Interviewer: The target is the Phage ABA sandwich domain-containing protein from Paenibacillus.

Target sequence: MNTADIYEKWERLNPQERDAWVATEVMGWRKVSRPGGGGGYVGWQDETGRVVAIENDCTMHTGPSDWFRPSRNIKSAWIIVEKSREWGGIEMGCFSSWNTVNTYDRASRPVQVTNDSAAEAICLAAIIARCSDICVE

Starting minibinder sequence: SRIWRLFFFGSSGFVERDSSDTVVFRDPRTNEPDNLRVPLNPDGSVDLTPEEFEEFLDIVDLDELPPNYDLIFRLED

Backbone model:
Amino acid sequence: MNTADIYEKWERLNPQERDAWVATEVMGWRKVSRPGGGGGYVGWQDETGRVVAIENDCTMHTGPSDWFRPSRNIKSAWIIVEKSREWGGIEMGCFSSWNTVNTYDRASRPVQVTNDSAAEAICLAAIIARCSDICVE
Amino acid sequence: SRIWRLFFFGSSGFVERDSSDTVVFRDPRTNEPDNLRVPLNPDGSVDLTPEEFEEFLDIVDLDELPPNYDLIFRLED
């Protein structure tokens, strides 16, 4: 996908779908379903096989203690910033009316995203960094 | 080993210098005592552990910074 395709997809997705996109393509997590009292939960499994976060919008607190909601919650989004050390890091500037996130894609091209939401800016920059085409023109 | 380095610019009620080597982050809109106290680096930045950064985010709303208050974050080793 090129950057324009990523922005277009982002606009089509609801918040939960945006969060799932980050979980799979940025974090490399796998969505899993776990049975349980009250209907179970949907969660995210890391490469070690541990369930590290929950996804469902249900108010029940079961399984892992934390939701992963990076498009809507800055603490969740900051997990992405920490993960970004694996590919050169993220820098963020926060200003009174807008946020700017800077990073690099897999072809070492600069990525800059501006958004009113710091959480969304981080998500989009990370998706562009990890999902944009690596073909050099 | 994981550290978020924060550079802050401008003046606001969210950041107070307690001494030449210490900075206090607090919400000026509350009567709460000190919320987060961290050492000040010689270059004017502060280093936050992951736990301290989560506390910082409870104090400062990045999407509603006051005018003339800018933050720049870098992940450092």

Designer: Every structure and outcome here is computed, and none is measured.

Interviewer: Does the binder mutation L62Y leave predicted affinity intact?

Designer: No, predicted affinity drops. The binder's loop residue Leu62 nestles against the target's Ile74, Cys94 and Ala118. With tyrosine, the complex cannot be modelled reliably, so I can only infer that a larger, polar-tipped ring suits this nonpolar spot poorly.

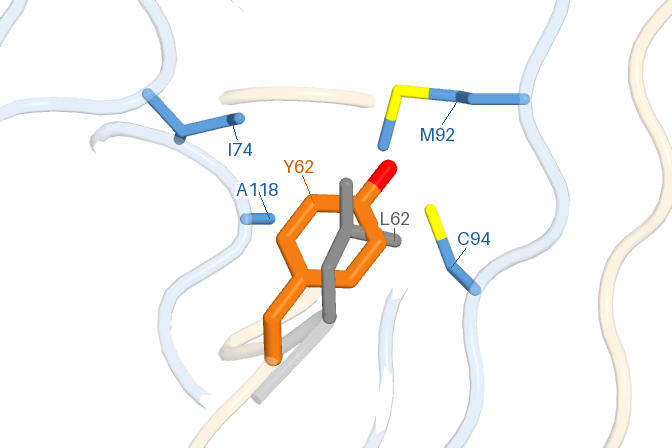
L62Y near target Ile74, Met92, Cys94 and Ala118, with the old side chain gray, the new one orange and target residues blue. Here and below, any dashes link polar atoms that lie close in one sampled model; the text goes by what most predictions agree on, which may be fewer bonds.

Interviewer: Do L65A, P67L and D70S together tend to improve or spoil binding?

Designer: They are predicted to spoil it. In the parent sequence, Leu65 lies against target Cys94 and Phe95, Pro67 grazes Ser96, and Asp70 meets Phe95. The variant's placement is too uncertain to show what replaces those contacts, and no single mutation can be blamed.

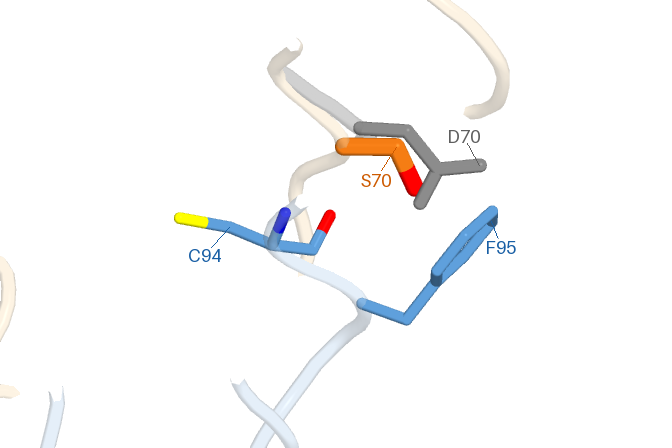
D70S with target Cys94 and Phe95.

Interviewer: Does F53M leave the target bound more firmly than the parent sequence does?

Designer: Yes, more firmly in the prediction, so we keep it. Both side chains rest on target Trp78 from the binder's helix. With methionine, binder Leu57 also reaches Trp78 and Glu54 meets target Lys75, although Ile72 loses touch with target Glu91. A flexible nonpolar chain may let the helix settle better than a rigid ring does.

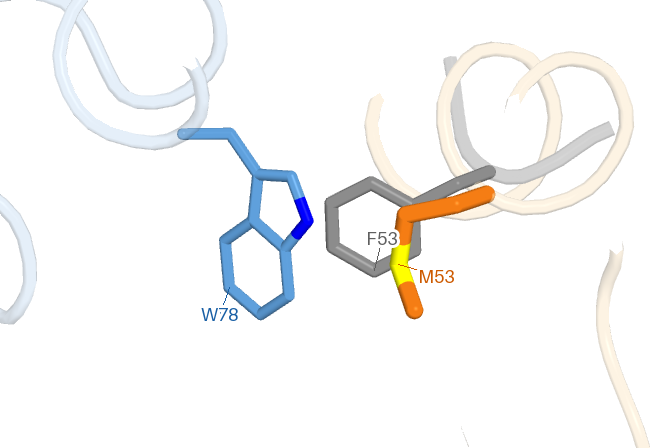
F53M with target Trp78.

Interviewer: How does L57F compare with that new parent sequence?

Designer: It probably matches it, so leucine stays. Leu57, on the same helix, covers target Ile74 and Trp78. Phenylalanine adds Lys75, but binder Glu54 loses its contact with that lysine, which may make it an even trade.

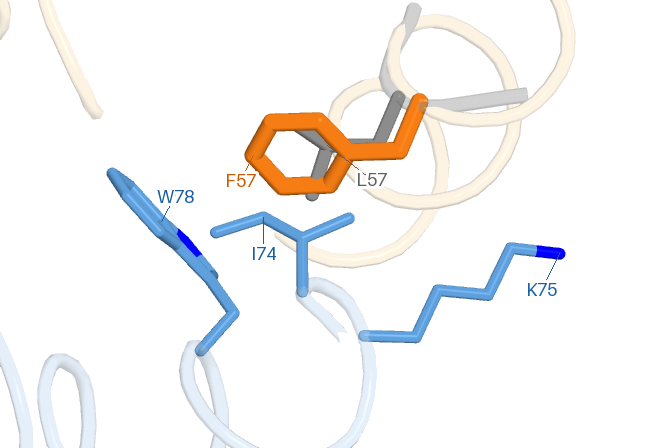
L57F with target Ile74, Lys75 and Trp78.

Interviewer: What happens to binding if we go with R2Y, E54S and L65Q?

Designer: It is predicted to be roughly unchanged, and we don't adopt them. Arg2 only brushes target Arg85, whereas tyrosine leans on it and hydrogen bonds to Glu82. Ser54 turns a contact with target Lys75 into a hydrogen bond. However, Gln65 gives up leucine's close fit against target Cys94 and Phe95, binder Trp4 leaves Glu82, and binder Asp63 loses its bond to Asn99. Gains and losses may cancel.

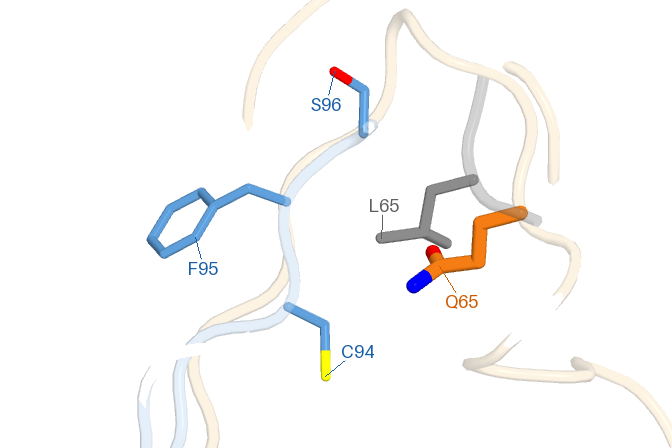
L65Q with target Cys94, Phe95 and Ser96.

Interviewer: Which way do D63F, Y69I and D70S shift affinity?

Designer: Sharply downward, the prediction says. The binder's loop residue Asp63 hydrogen bonds to target Asn99 and the backbone of Ala118. Phenylalanine cannot, and retains only the contact with Ser117, while binder Leu62 slips off Ala118. Positions 69 and 70 keep their contacts, so I suspect D63F, though it is not isolated.

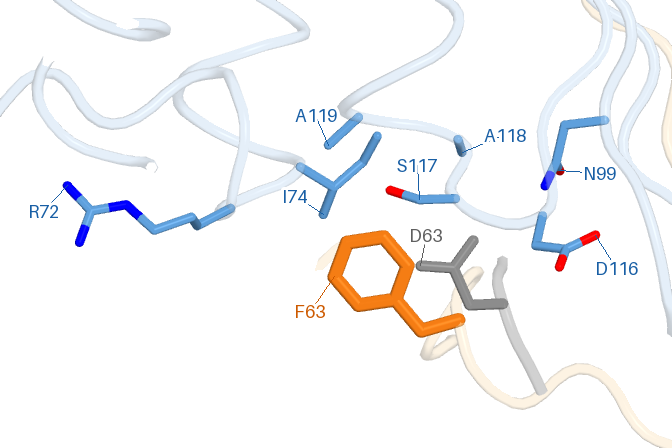
D63F with target residues including Asn99, Ser117 and Ala118.

Interviewer: Does L71W leave predicted affinity intact?

Designer: No, it falls steeply in the model. Binder Leu71 sits in a strand whose backbone hydrogen bonds to target Cys94, and tryptophan preserves that bond. Elsewhere, binder Leu57, Leu62 and Asp63 lose their links to target Ile74, Ala118 and Asn99, respectively. The bulky ring may disturb how the binder holds its helix and loop.

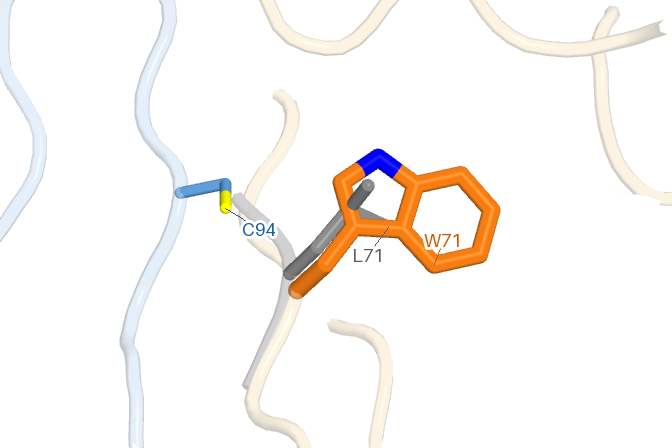
L71W with target Cys94.

Interviewer: Do R2L, E54P and L71V tend to improve or spoil binding?

Designer: They seem to do neither in the prediction, so the parent sequence stands. Leu2 sits closer against target Arg85 than arginine does, Pro54 draws back from Lys75, and Val71 keeps the backbone bond to Cys94. Binder Ile72 gains target Phe95 while Trp4 loses Glu82. At least in this combination, a smaller aliphatic residue is tolerated at 71.

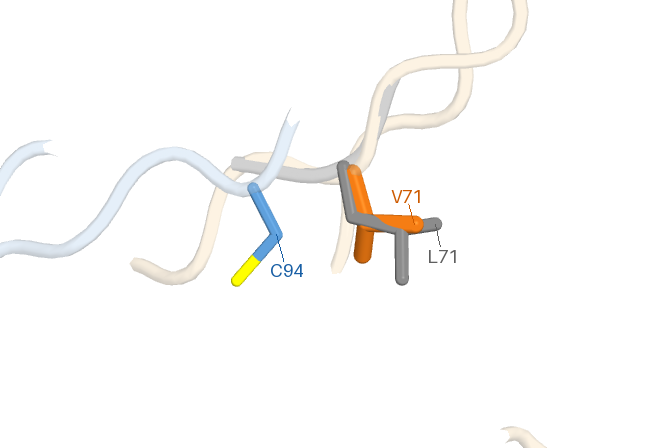
L71V with target Cys94.

Interviewer: Does L65G leave the target bound more firmly?

Designer: No, just about as firmly in the model, and we keep leucine. Glycine abandons target Cys94 and Phe95 and only skims Asp116. Binder Leu62 loses Ala118, and Asp63 moves from target Asn99 and Ser117 to Asn73 and Ile74, hydrogen bonding to the latter's backbone. The loop apparently compensates by rearranging.

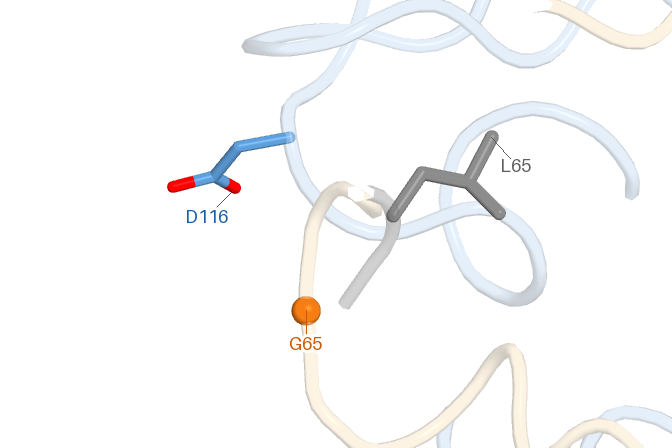
L65G with target Asp116, the old binder laid onto the new pose.

Interviewer: How do D63N, P66N and R74M compare with the parent sequence?

Designer: They probably underperform it by a wide margin. Asn63 keeps aspartate's hydrogen bonds but leaves target Ser117, and Asn66 grazes Ser96 as proline does. Neutral Met74 cannot form the salt bridge that binder Arg74 makes with target Glu91, and binder Leu65 loses Phe95. The missing charge pair is a plausible cause, but either asparagine could contribute.

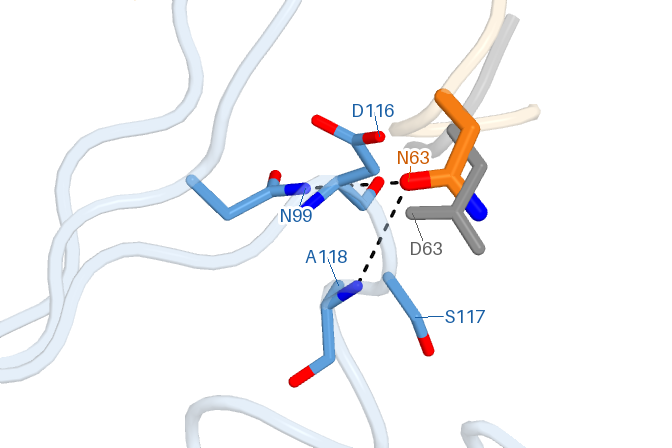
D63N with target Asn99, Asp116, Ser117 and Ala118.

Interviewer: What happens to binding with E54L?

Designer: Predicted binding improves, and Leu54 joins the parent sequence. Both residues lie against target Lys75, so the contacts alone don't explain it. Glutamate makes no salt bridge here, and leucine may be a better partner for the lysine's hydrocarbon stem.

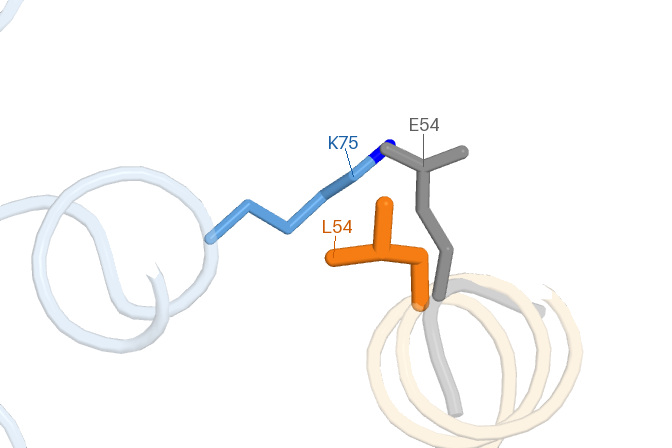
E54L with target Lys75.

Interviewer: In which direction does L71Q shift affinity?

Designer: Downward; affinity likely drops a great deal. The backbone bond to target Cys94 survives, while the binder's distant Arg2 loses a salt bridge to target Glu82. That hardly explains so large a fall. With tryptophan also costly and valine tolerated, I infer that this position needs a modest nonpolar side chain, perhaps to support the binder's fold.

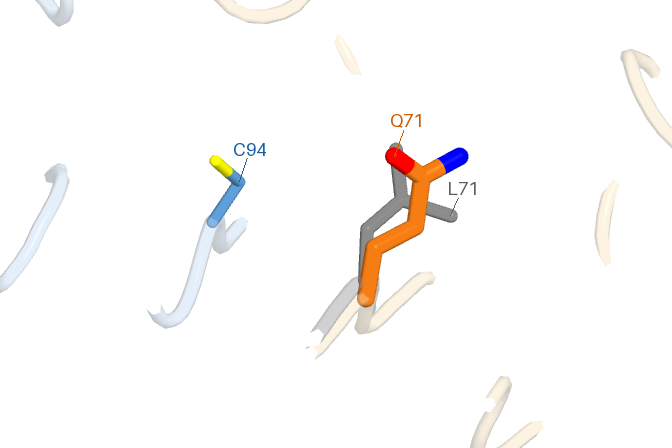
L71Q with target Cys94.

Interviewer: Does R2K leave predicted affinity intact?

Designer: Yes, it is essentially intact in the model, and arginine stays. Binder Arg2 pairs with target Glu82 but also brings its positive charge close to Arg85. Lysine still touches Arg85 while dropping both the salt bridge and the close approach of like charges, which may offset each other.

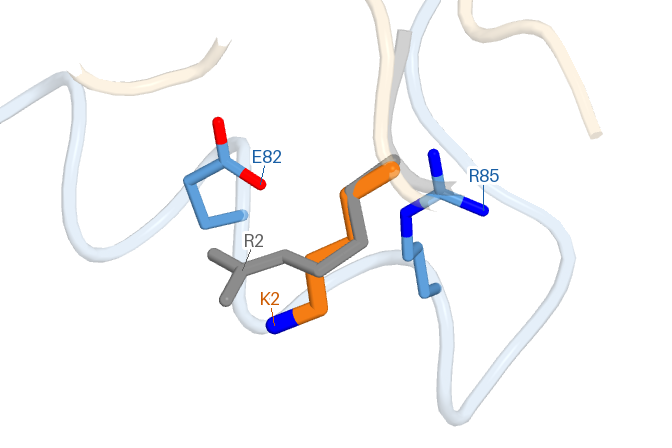
R2K with target Glu82 and Arg85.

Interviewer: Do W4Y, E64K and Y69I tend to improve or spoil binding?

Designer: They are predicted to improve it, and all are carried forward. In the binder's first strand, Tyr4 keeps tryptophan's contact with target Trp78 and its hydrogen bond to Glu82, but lies less closely against Val81 and Glu82. Binder Leu75 now reaches Val81, Ile3 makes a backbone hydrogen bond to target Arg85, and Ile72 regains Glu91. Position 64 has no lasting target contact either way, and Ile69 only brushes Cys94, losing tyrosine's light touch on Ser96. The smaller ring at 4 may let its neighbours approach, but the credit belongs to the set.

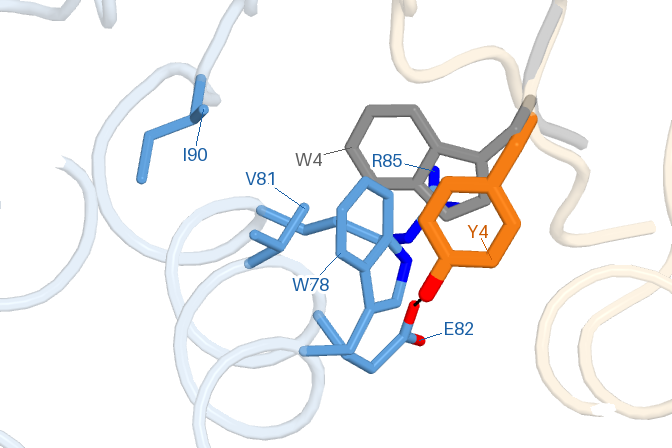
W4Y with target Trp78, Val81, Glu82, Arg85 and Ile90.

Interviewer: Does P66V leave the target bound more firmly than this parent sequence does?

Designer: No, less firmly in the prediction. Both loop residues merely graze target Ser96, and binder Tyr4 actually gains contacts with target Trp78, Val81 and Glu82, so the interface doesn't account for the loss. Proline's rigidity may help shape the loop.

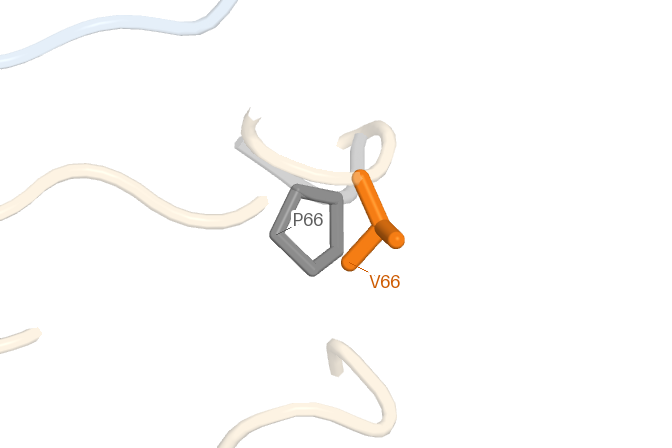
P66V, with no target residue close enough to be drawn.

Interviewer: How do E16L, P66V and L71Q together compare?

Designer: They probably fall far below the parent sequence. Position 16 stays clear of the target, and positions 66 and 71 keep their contacts. Binder Tyr4 gains a hydrogen bond to target Trp78, but Ile3, Leu65 and Leu75 lose their links to target Arg85, Phe95 and Gly89, respectively. P66V and L71Q are each unfavorable alone, so this says little about E16L.

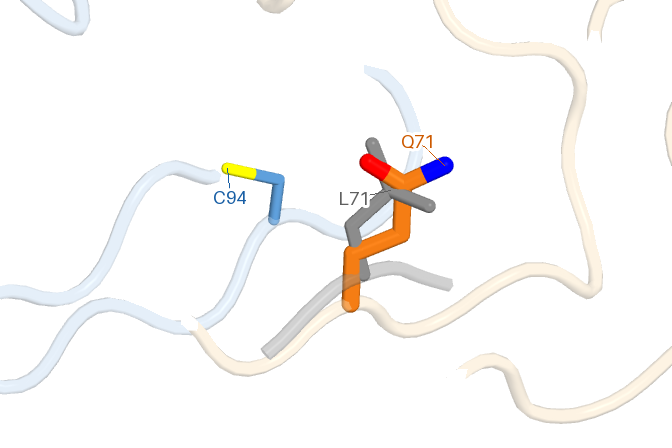
L71Q with target Cys94.

Interviewer: What happens to binding with I3V?

Designer: Nothing much in the prediction, so isoleucine stays. This binder residue hydrogen bonds to target Arg85 through its backbone, and valine, similarly branched and suited to a strand, does the same.

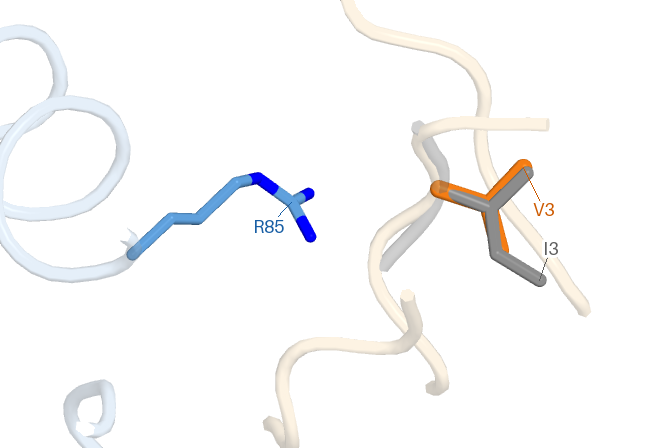
I3V with target Arg85.

Interviewer: Which way does L54Y shift affinity?

Designer: Neither way; affinity is likely unchanged, and leucine remains. Tyrosine keeps the contact with target Lys75, hydrogen bonds to its backbone and also reaches Trp78. Those additions bring no clear gain, perhaps because leucine already covers the useful surface.

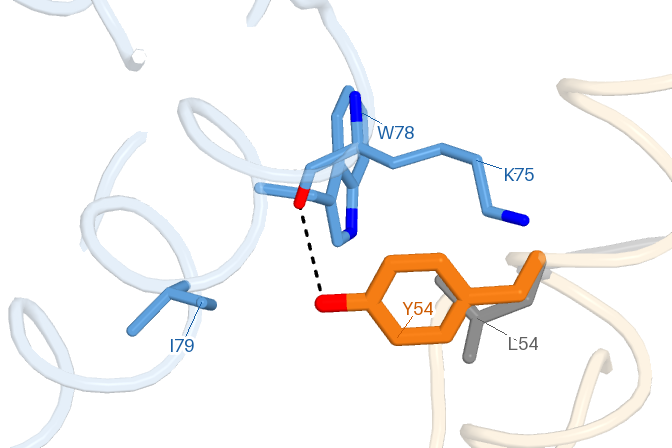
L54Y with target Lys75, Trp78 and Ile79.

Interviewer: Which design is best overall?

Designer: The one carrying W4Y, F53M, E54L, E64K and Y69I. It is predicted to bind far better than the starting design, with a confidently modelled interface.

Final sequence: SRIYRLFFFGSSGFVERDSSDTVVFRDPRTNEPDNLRVPLNPDGSVDLTPEEMLEFLDIVDLDKLPPNIDLIFRLED

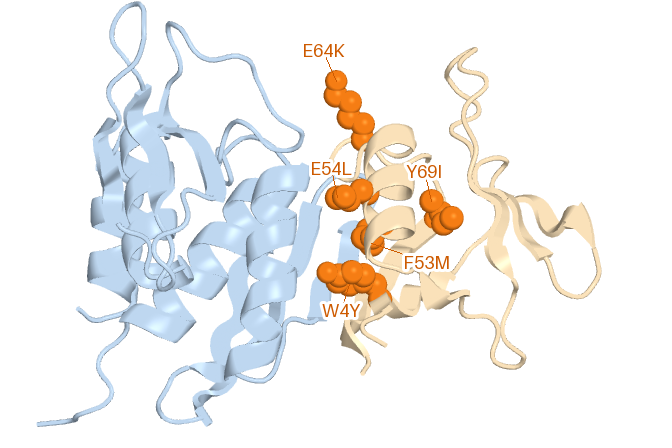
The whole final complex, with the target pale blue, the binder pale orange and side chains that differ from the start as orange spheres.

Interviewer: What does this target want from a binder?

Designer: The predictions favor nonpolar cover for the target's Ile74, Trp78 and the stem of Lys75. On the binder's helix, that means flexible Met53, leucine or tyrosine at 54, and leucine or phenylalanine at 57. Binder Tyr4 and Phe73 also meet Trp78, and Leu62 fits among target Ile74, Cys94 and Ala118.

They also favor a binder strand paired with the target's, through backbone bonds from 71 to Cys94 and from 73 to Met92, with leucine or perhaps valine at 71. Among the polar partners, binder Arg74 pairs with target Glu91 and Asp63 bonds to Asn99 and Ala118, though both are changed only in combinations. Binder Asp58 pairs with target Lys75 but is never varied.

Binder positions 2, 3 and 65 look more forgiving. The predictions argue against tyrosine at 62, a bulky or polar residue at 71 and valine in place of Pro66, and more tentatively against losing the hydrogen bonds at 63 or the positive charge at 74.